User: How can a nanobody grip a mostly helical surface where greasy side chains lie among charged and polar ones? The target is the DUF1127 domain-containing protein from Starkeya novella, possibly just one domain of it.

Target sequence: MHTPTTIPPLTPRPAPAAERATERRRVDRENATRLARTYDERLQVMAKDVEHILARQDSVTPDDLATLGWTSAEIVEMSPEALNIVRARATRHAH

Starting nanobody: EVQLVESGGGLVQPGGSLRLSCAASDYISSLDIVGWYRQAPGKGREFVAAIASSGNIDYADSVKGRFTISRDNSKNTVYLQMNSLRAEDTAVYYCAAVDWGPSFARYWGQGTQVTVSS

Folding the sequences together gives this model.
């Protein structure tokens, strides 16, 4: 899976106003389609992103998820459950 | 367990200002994200602003340039300065926080009412 270039970073980059308006309308339509998915499907994507970060680092931070394009709203709303999914998977590997 | 208490809401005229406070029962600097949401009557809860432990800040488009989120670790408080208030800013404002510690959890305050009316 490619890291989507359409997910905005936390630090905004300048762009011409007309181009930002057009891109915002396209992103809004794509977001509506994504929101038709179940909450569980979105949680699994975030959980996978957390696992990928932990494969490279000793810890994960909200900034790591933001770098992958998760919004602060999504992080606040979803990250506790996503991290619990990752934790539960790690616990199941202990016999 | 983290407890969050919002204060600073009230009645204000259009164009006015208010500063909301979110006081935490634990070190606010140890919370991974603290943010503000709002809910108008009959509508869903809407993201307003957040500040991460790194200091990174994010705002909803509808409030950019008018609202400022900040953190004061010495007072264990996150603030939302709301300027140029409009009728559509009328809502109950909730503080939320995420703690990625051992018991990974999200906390909500009870909310504070902001009413912008002539």
């Amino acid at each position: 899976m490619h890291t989507p270039t359409t997910i905005p970073p936390l630090t905004p980059r300048p762009a011409p106003a007309a181009e930002r308006a057009t891109e915002r309308r396209r992103v809004d339509r794509e977001n509506a389609t994504r929101l038709a998915r179940t909450y569980d499907e979105r949680l699994q994507v975030m959980a996978k992103d957390v696992e990928h970060i932990l494969a490279r680092q000793d810890s994960v931070t909200p900034d790591d998820l933001a770098t992958l394009g998760w919004t602060s709203a999504e992080i606040v709303e979803m990250s506790p459950e996503a991290l619990n999914i990752v934790r539960a998977r790690a616990t199941r590997h202990a016999h | 367990e983290v407890q969050l208490v919002e204060s600073g809401g009230g009645l204000v005229q259009p164009g006015g200002s208010l500063r909301l406070s979110c006081a935490a029962s634990d070190y606010i600097s140890s919370l991974d994200i603290v943010g503000w949401y709002r809910q108008a009557p009959g509508k869903g809860r809407e993201f307003v602003a957040a500040i991460a432990s790194s200091g990174n800040i994010d705002y909803a488009d509808s409030v950019k340039g008018r609202f400022t989120i900040s953190r004061d670790n010495s007072k264990n408080t996150v603030y939302l300065q709301m300027n140029s208030l409009r009728a559509e800013d009328t809502a109950v404002y909730y503080c939320a926080a995420v703690d990625w510690g051992p018991s990974f959890a999200r906390y909500w305050g009870q909310g504070t009412q902001v009413t912008v009316s002539s």

Expert: It has to cover nonpolar patches while finding partners for the polar groups it buries. All structures and binding changes here are predictions, not measurements. Numbering runs sequentially along each chain, without an antibody scheme.

User: Could A52F, in the binder's CDR2, weaken the interaction with the target?

Expert: Unlikely; it is predicted to strengthen it. The starting design has no reliable pose, whereas F52 settles against the target's P62, D63, S72 and I75. The ring probably supplies a packing surface that alanine's methyl cannot. This design becomes the current lead.

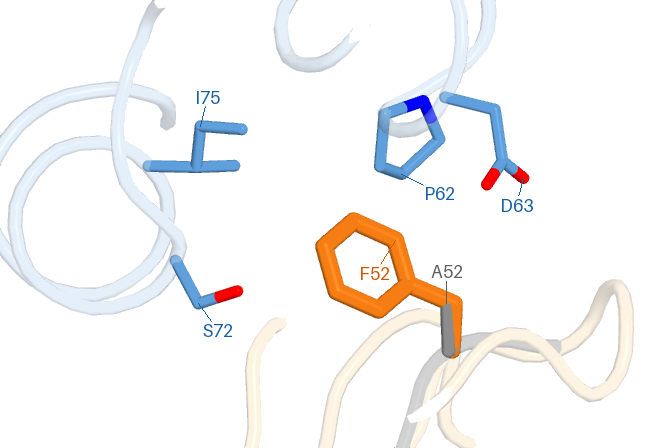
A52F beside target P62, D63, S72 and I75, with the old side chain gray, the new one orange and the target's residues blue. In every panel, a dashed line is a polar contact in that particular model; the text goes by what most predictions agree on, which may be fewer bonds.

User: Is F104W, in CDR3, a good idea or a bad idea for binding?

Expert: Bad idea; predicted binding drops sharply. F104 rests against the target's P80, L83, N84 and R87, but with tryptophan no dependable pose emerges. The larger ring may not fit along this helix. F104 stays.

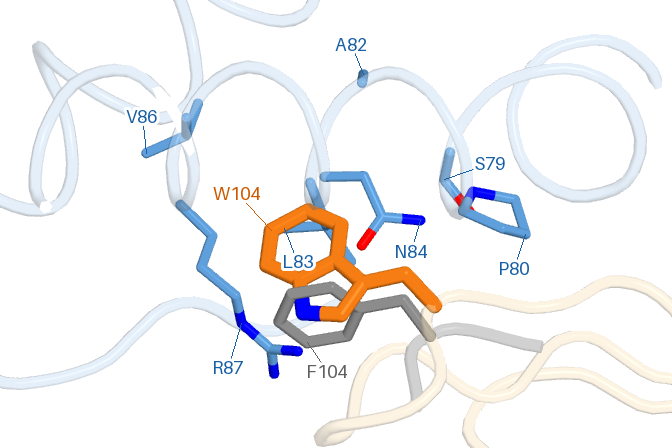
F104W laid onto the earlier pose, near target P80, L83, N84 and R87.

User: What does N56L, in CDR2, do to the binder's affinity?

Expert: Nothing meaningful; computed affinity holds steady. N56 hydrogen-bonds to the target's D63, while leucine only grazes D63 and A66. Elsewhere, binder R45 gains a hydrogen bond to the backbone of target L10, which may offset the loss. The current lead is unchanged.

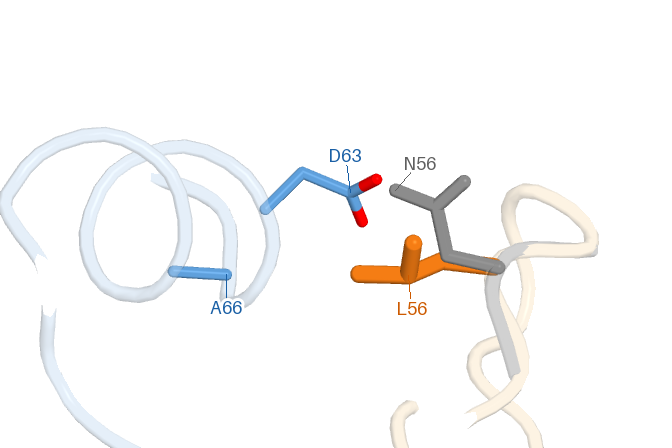
N56L near target D63 and A66, with the old binder laid onto the new pose.

User: Could S103N, in CDR3, weaken the interaction?

Expert: Unlikely; it should stay similar in the model. Both serine and asparagine just brush the target's R87, so this position seems peripheral. The substitution is not kept.

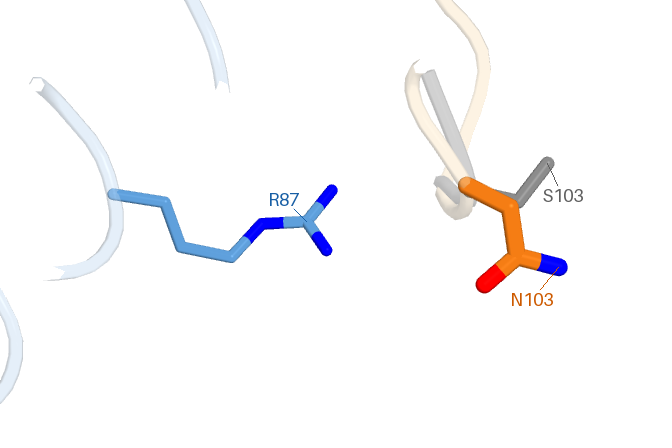
S103N near target R87, with the old binder laid onto the new pose.

User: And S54E in CDR2: good idea or bad?

Expert: Bad idea; predicted binding falls steeply. S54 hydrogen-bonds to the target's D63, and with glutamate the binder has no trustworthy pose. A longer, negative side chain beside that aspartate plausibly brings both crowding and repulsion. S54 stays.

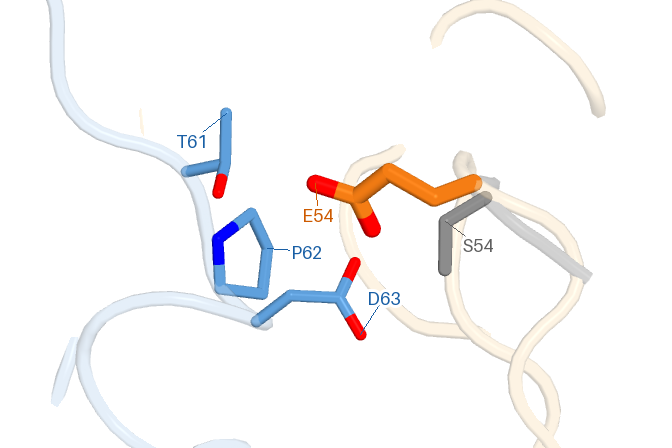
S54E laid onto the earlier pose, near target T61, P62 and D63.

User: What does F104S do to affinity?

Expert: It raises it, by prediction. Phenylalanine lies against the target's P80, L83, N84 and R87. Serine still packs against P80 and L83, hydrogen-bonds to R87, and makes a backbone hydrogen bond to N84. The backbones of binder W100 and G101 also gain hydrogen bonds to R87. Removing the ring seems to let CDR3 meet the arginine with polar groups. F104S joins A52F in the current lead.

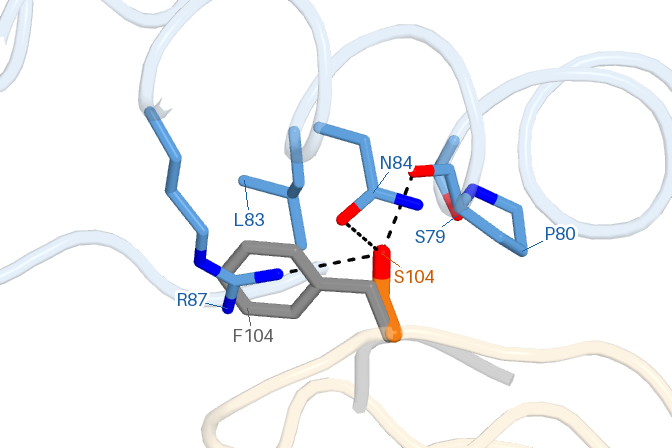
F104S beside target P80, L83, N84 and R87.

User: Could R106H, in CDR3, weaken the interaction?

Expert: Yes, it is expected to. R106 packs against the target's V76 and E77 and hydrogen-bonds to their backbone. Histidine keeps those bonds but packs against E77 and P80 instead. Its short, rigid ring may suit the spot less than a flexible chain, though the contacts leave the cause uncertain. R106 remains.

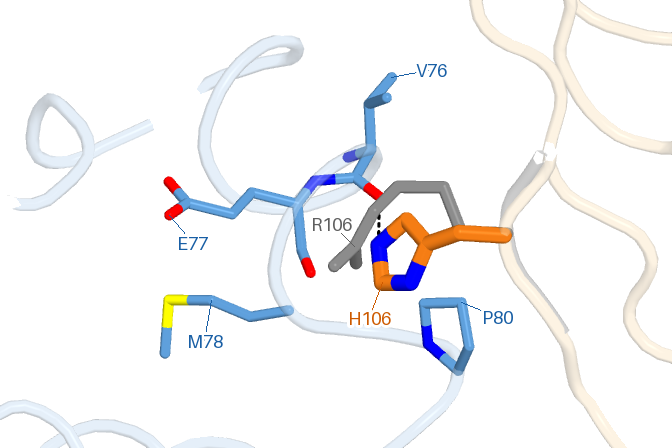
R106H near target V76, E77, M78 and P80, with the old binder laid onto the new pose.

User: Is N56Y a good or bad idea for binding?

Expert: Good idea; modelled affinity rises. Asparagine's hydrogen bond to target D63 disappears, and tyrosine only skims D63, A66 and S72. Such light contacts don't explain the gain, but together with leucine's result they suggest that the bond is dispensable. The current lead takes on N56Y.

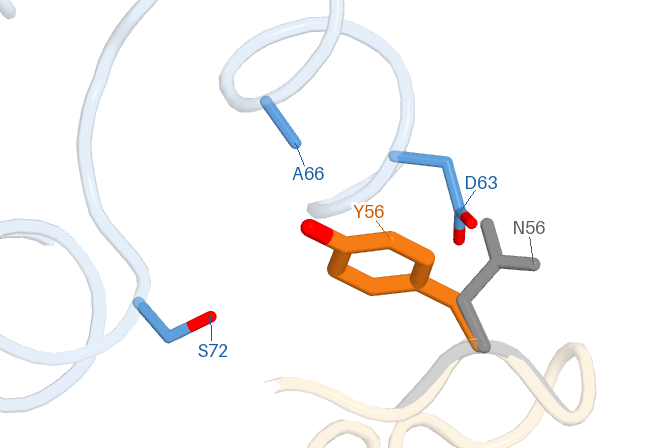
N56Y near target D63, A66 and S72, with the old binder laid onto the new pose.

User: What does R106Q do to affinity?

Expert: Little, according to the prediction. Glutamine keeps arginine's hydrogen bonds to the backbone of target V76 and E77 but loses the packing there. Meanwhile, binder framework residue Y37 gains packing and a hydrogen bond with E77, perhaps compensating. A positive charge at 106 looks optional, but the current lead keeps arginine.

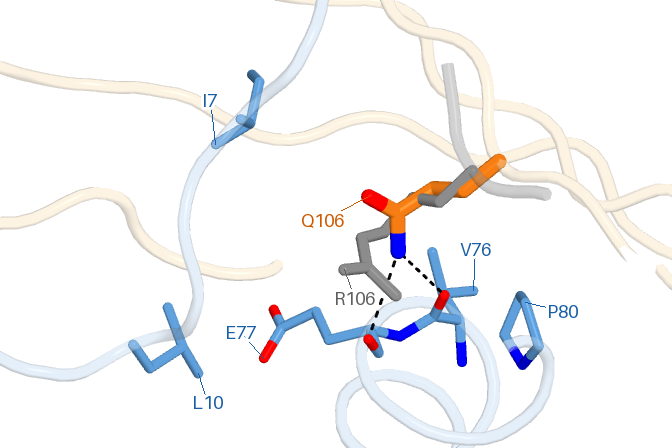
R106Q with target I7, L10, V76, E77 and P80.

User: Could D32Q, in CDR1, weaken the interaction?

Expert: Unlikely; the prediction is stronger binding. Both residues lie against the target's P62, and binder S104 loses its packing with target L83, so the contacts don't account for the improvement. Removing a negative charge in the neighborhood of target D63 might help. D32Q enters the current lead.

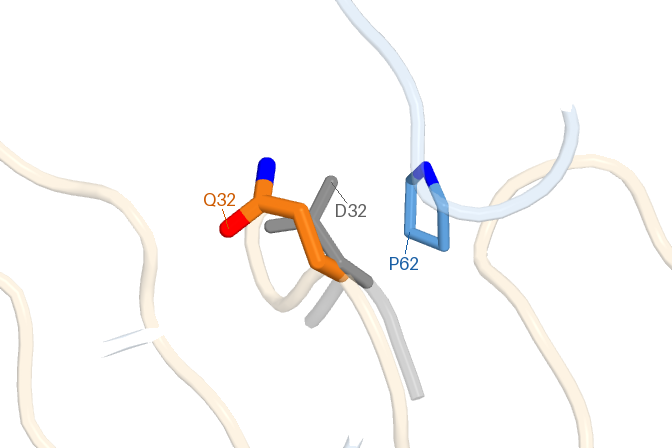
D32Q beside target P62.

User: What about S104F, restoring the original residue: good idea or bad?

Expert: Bad idea; computed binding drops. The ring again covers the target's P80, L83, N84 and R87, but S104's hydrogen bonds to N84 and R87 vanish. So do the backbone bonds from binder W100 and G101 to R87, and binder V98's packing against P80. That polar network appears to be worth more than the ring's packing, and serine stays.

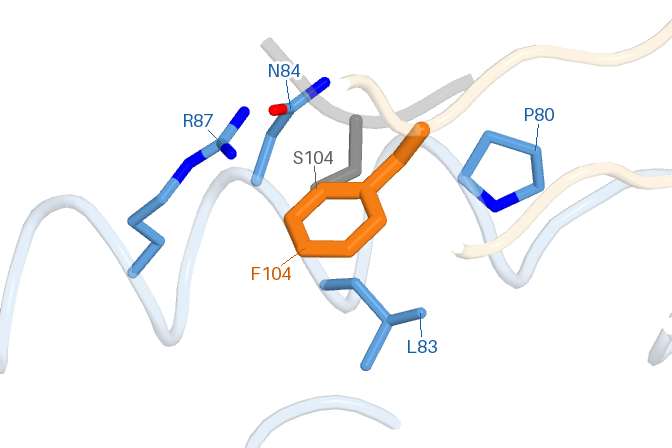
S104F beside target P80, L83, N84 and R87.

User: What does D58S, in CDR2, do to affinity?

Expert: Nothing meaningful is predicted. D58 both packs against and hydrogen-bonds to the target's S72. Serine keeps the bond without the packing, and binder F52 loses its packing with target I75. A neutral hydroxyl apparently serves about as well as a carboxylate. The current lead retains D58.

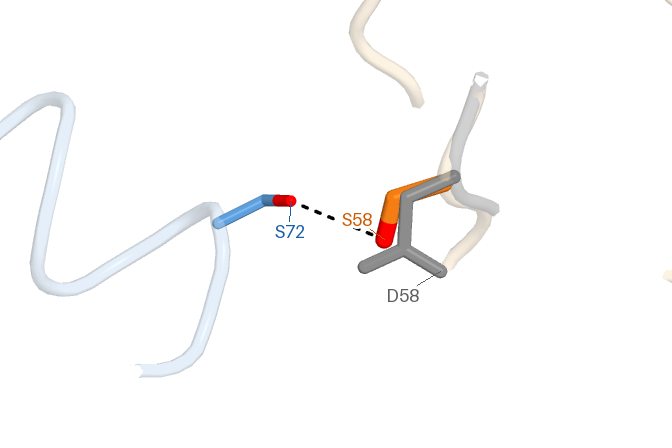
D58S beside target S72.

User: Could D58A weaken the interaction?

Expert: Yes, the model has it weakening greatly. Alanine cannot replace aspartate's hydrogen bond and hardly reaches the target's S72. Binder F52 again loses target I75, but that was tolerated with serine at 58, so the missing hydrogen bond is the likelier cause. D58 stays.

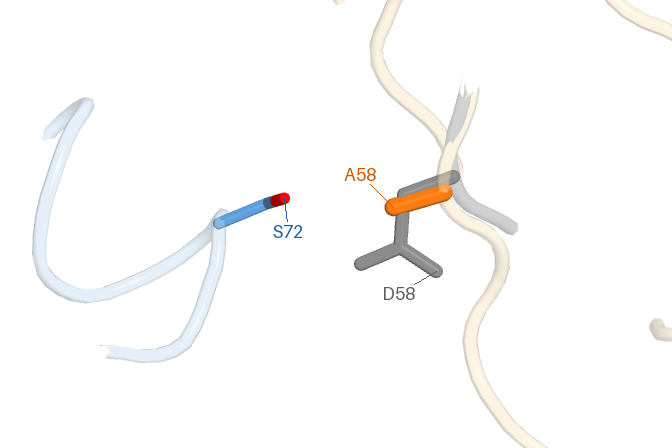
D58A beside target S72.

User: Is A105S, in CDR3, good or bad for binding?

Expert: Neither, really; predicted binding holds steady. Either residue makes only glancing contact with the target's P80. Binder Y37 picks up packing and a hydrogen bond with target E77, without evident benefit. The substitution is left out.

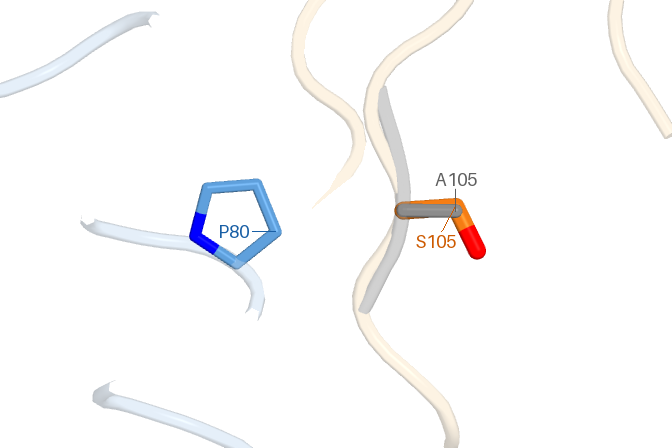
A105S beside target P80.

User: What does S54N do to affinity?

Expert: It lowers the computed affinity severely. Serine's hydrogen bond to target D63 gives way to a faint touch. Asparagine is neutral, so charge alone is unlikely to be the trouble at this position. Both it and glutamate are larger than serine, suggesting that the bond depends on a short side chain. S54 is retained.

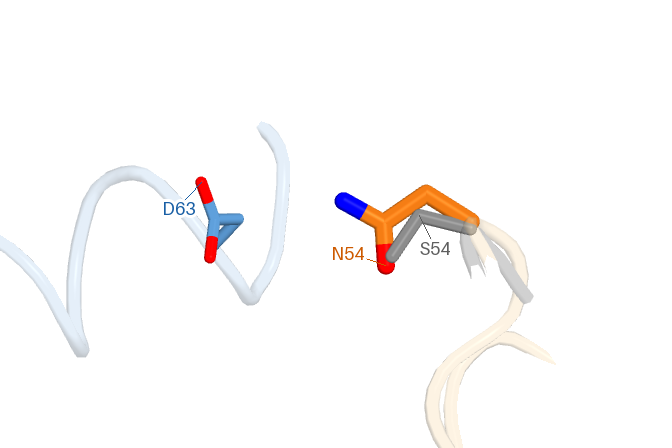
S54N near target D63, with the old binder laid onto the new pose.

User: Could G101Y, in CDR3, weaken the interaction?

Expert: Unlikely; predicted binding stays similar. Glycine's backbone hydrogen bond to target R87 is lost, and tyrosine lightly touches V60 and R87. That particular bond may be expendable. The current lead keeps G101.

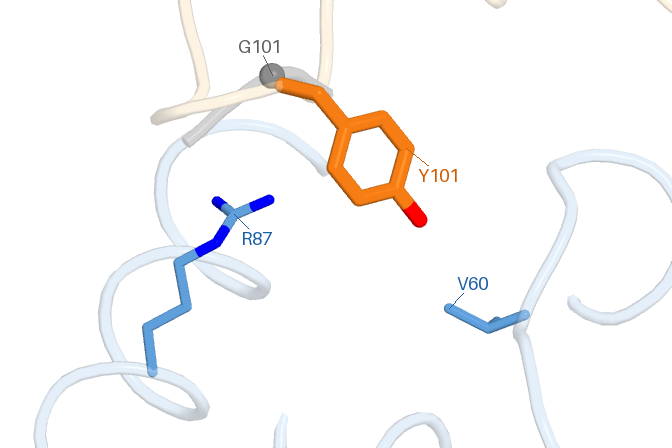
G101Y near target V60 and R87.

User: Which design comes out best, and what does this target want from a binder?

Expert: The best carries D32Q, A52F, N56Y and F104S. It is predicted to bind far better than the starting design, with a confidently modelled interface.

Final nanobody: EVQLVESGGGLVQPGGSLRLSCAASDYISSLQIVGWYRQAPGKGREFVAAIFSSGYIDYADSVKGRFTISRDNSKNTVYLQMNSLRAEDTAVYYCAAVDWGPSSARYWGQGTQVTVSS

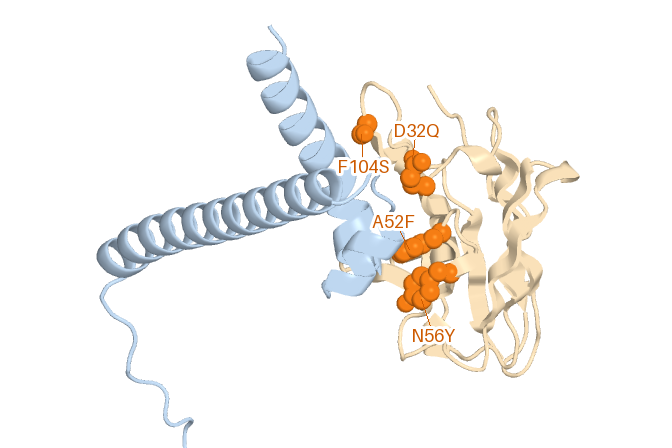
The final complex, with the target pale blue, the binder pale orange and the side chains that differ from the start as orange spheres.

The predictions favor nonpolar packing supported by well-placed hydrogen bonds. The binder's aromatic F52 covers target P62, D63, S72 and I75. Binder W100 spans target V60, T61, P62, L65, S79 and L83, hydrogen-bonding to S79 and, through its backbone, to R87. Binder I33, Y37, F47 and V98 add packing around target P62, S72, A73, I75, V76 and P80. These four and W100 are never varied, so their roles are inferred from the structure alone.

On the binder's polar side, the predictions favor serine at 54 for target D63, aspartate or serine at 58 for target S72, and serine at 104 for target N84 and R87. Arginine or glutamine at 106 suits the backbone of target V76 and E77. Glutamine at 32 and tyrosine at 56 are preferred for less clear reasons, while binder positions 101, 103 and 105 tolerate the substitutions tried.

They argue against glutamate or asparagine at 54, alanine at 58, bulky aromatic rings at 104 and histidine at 106.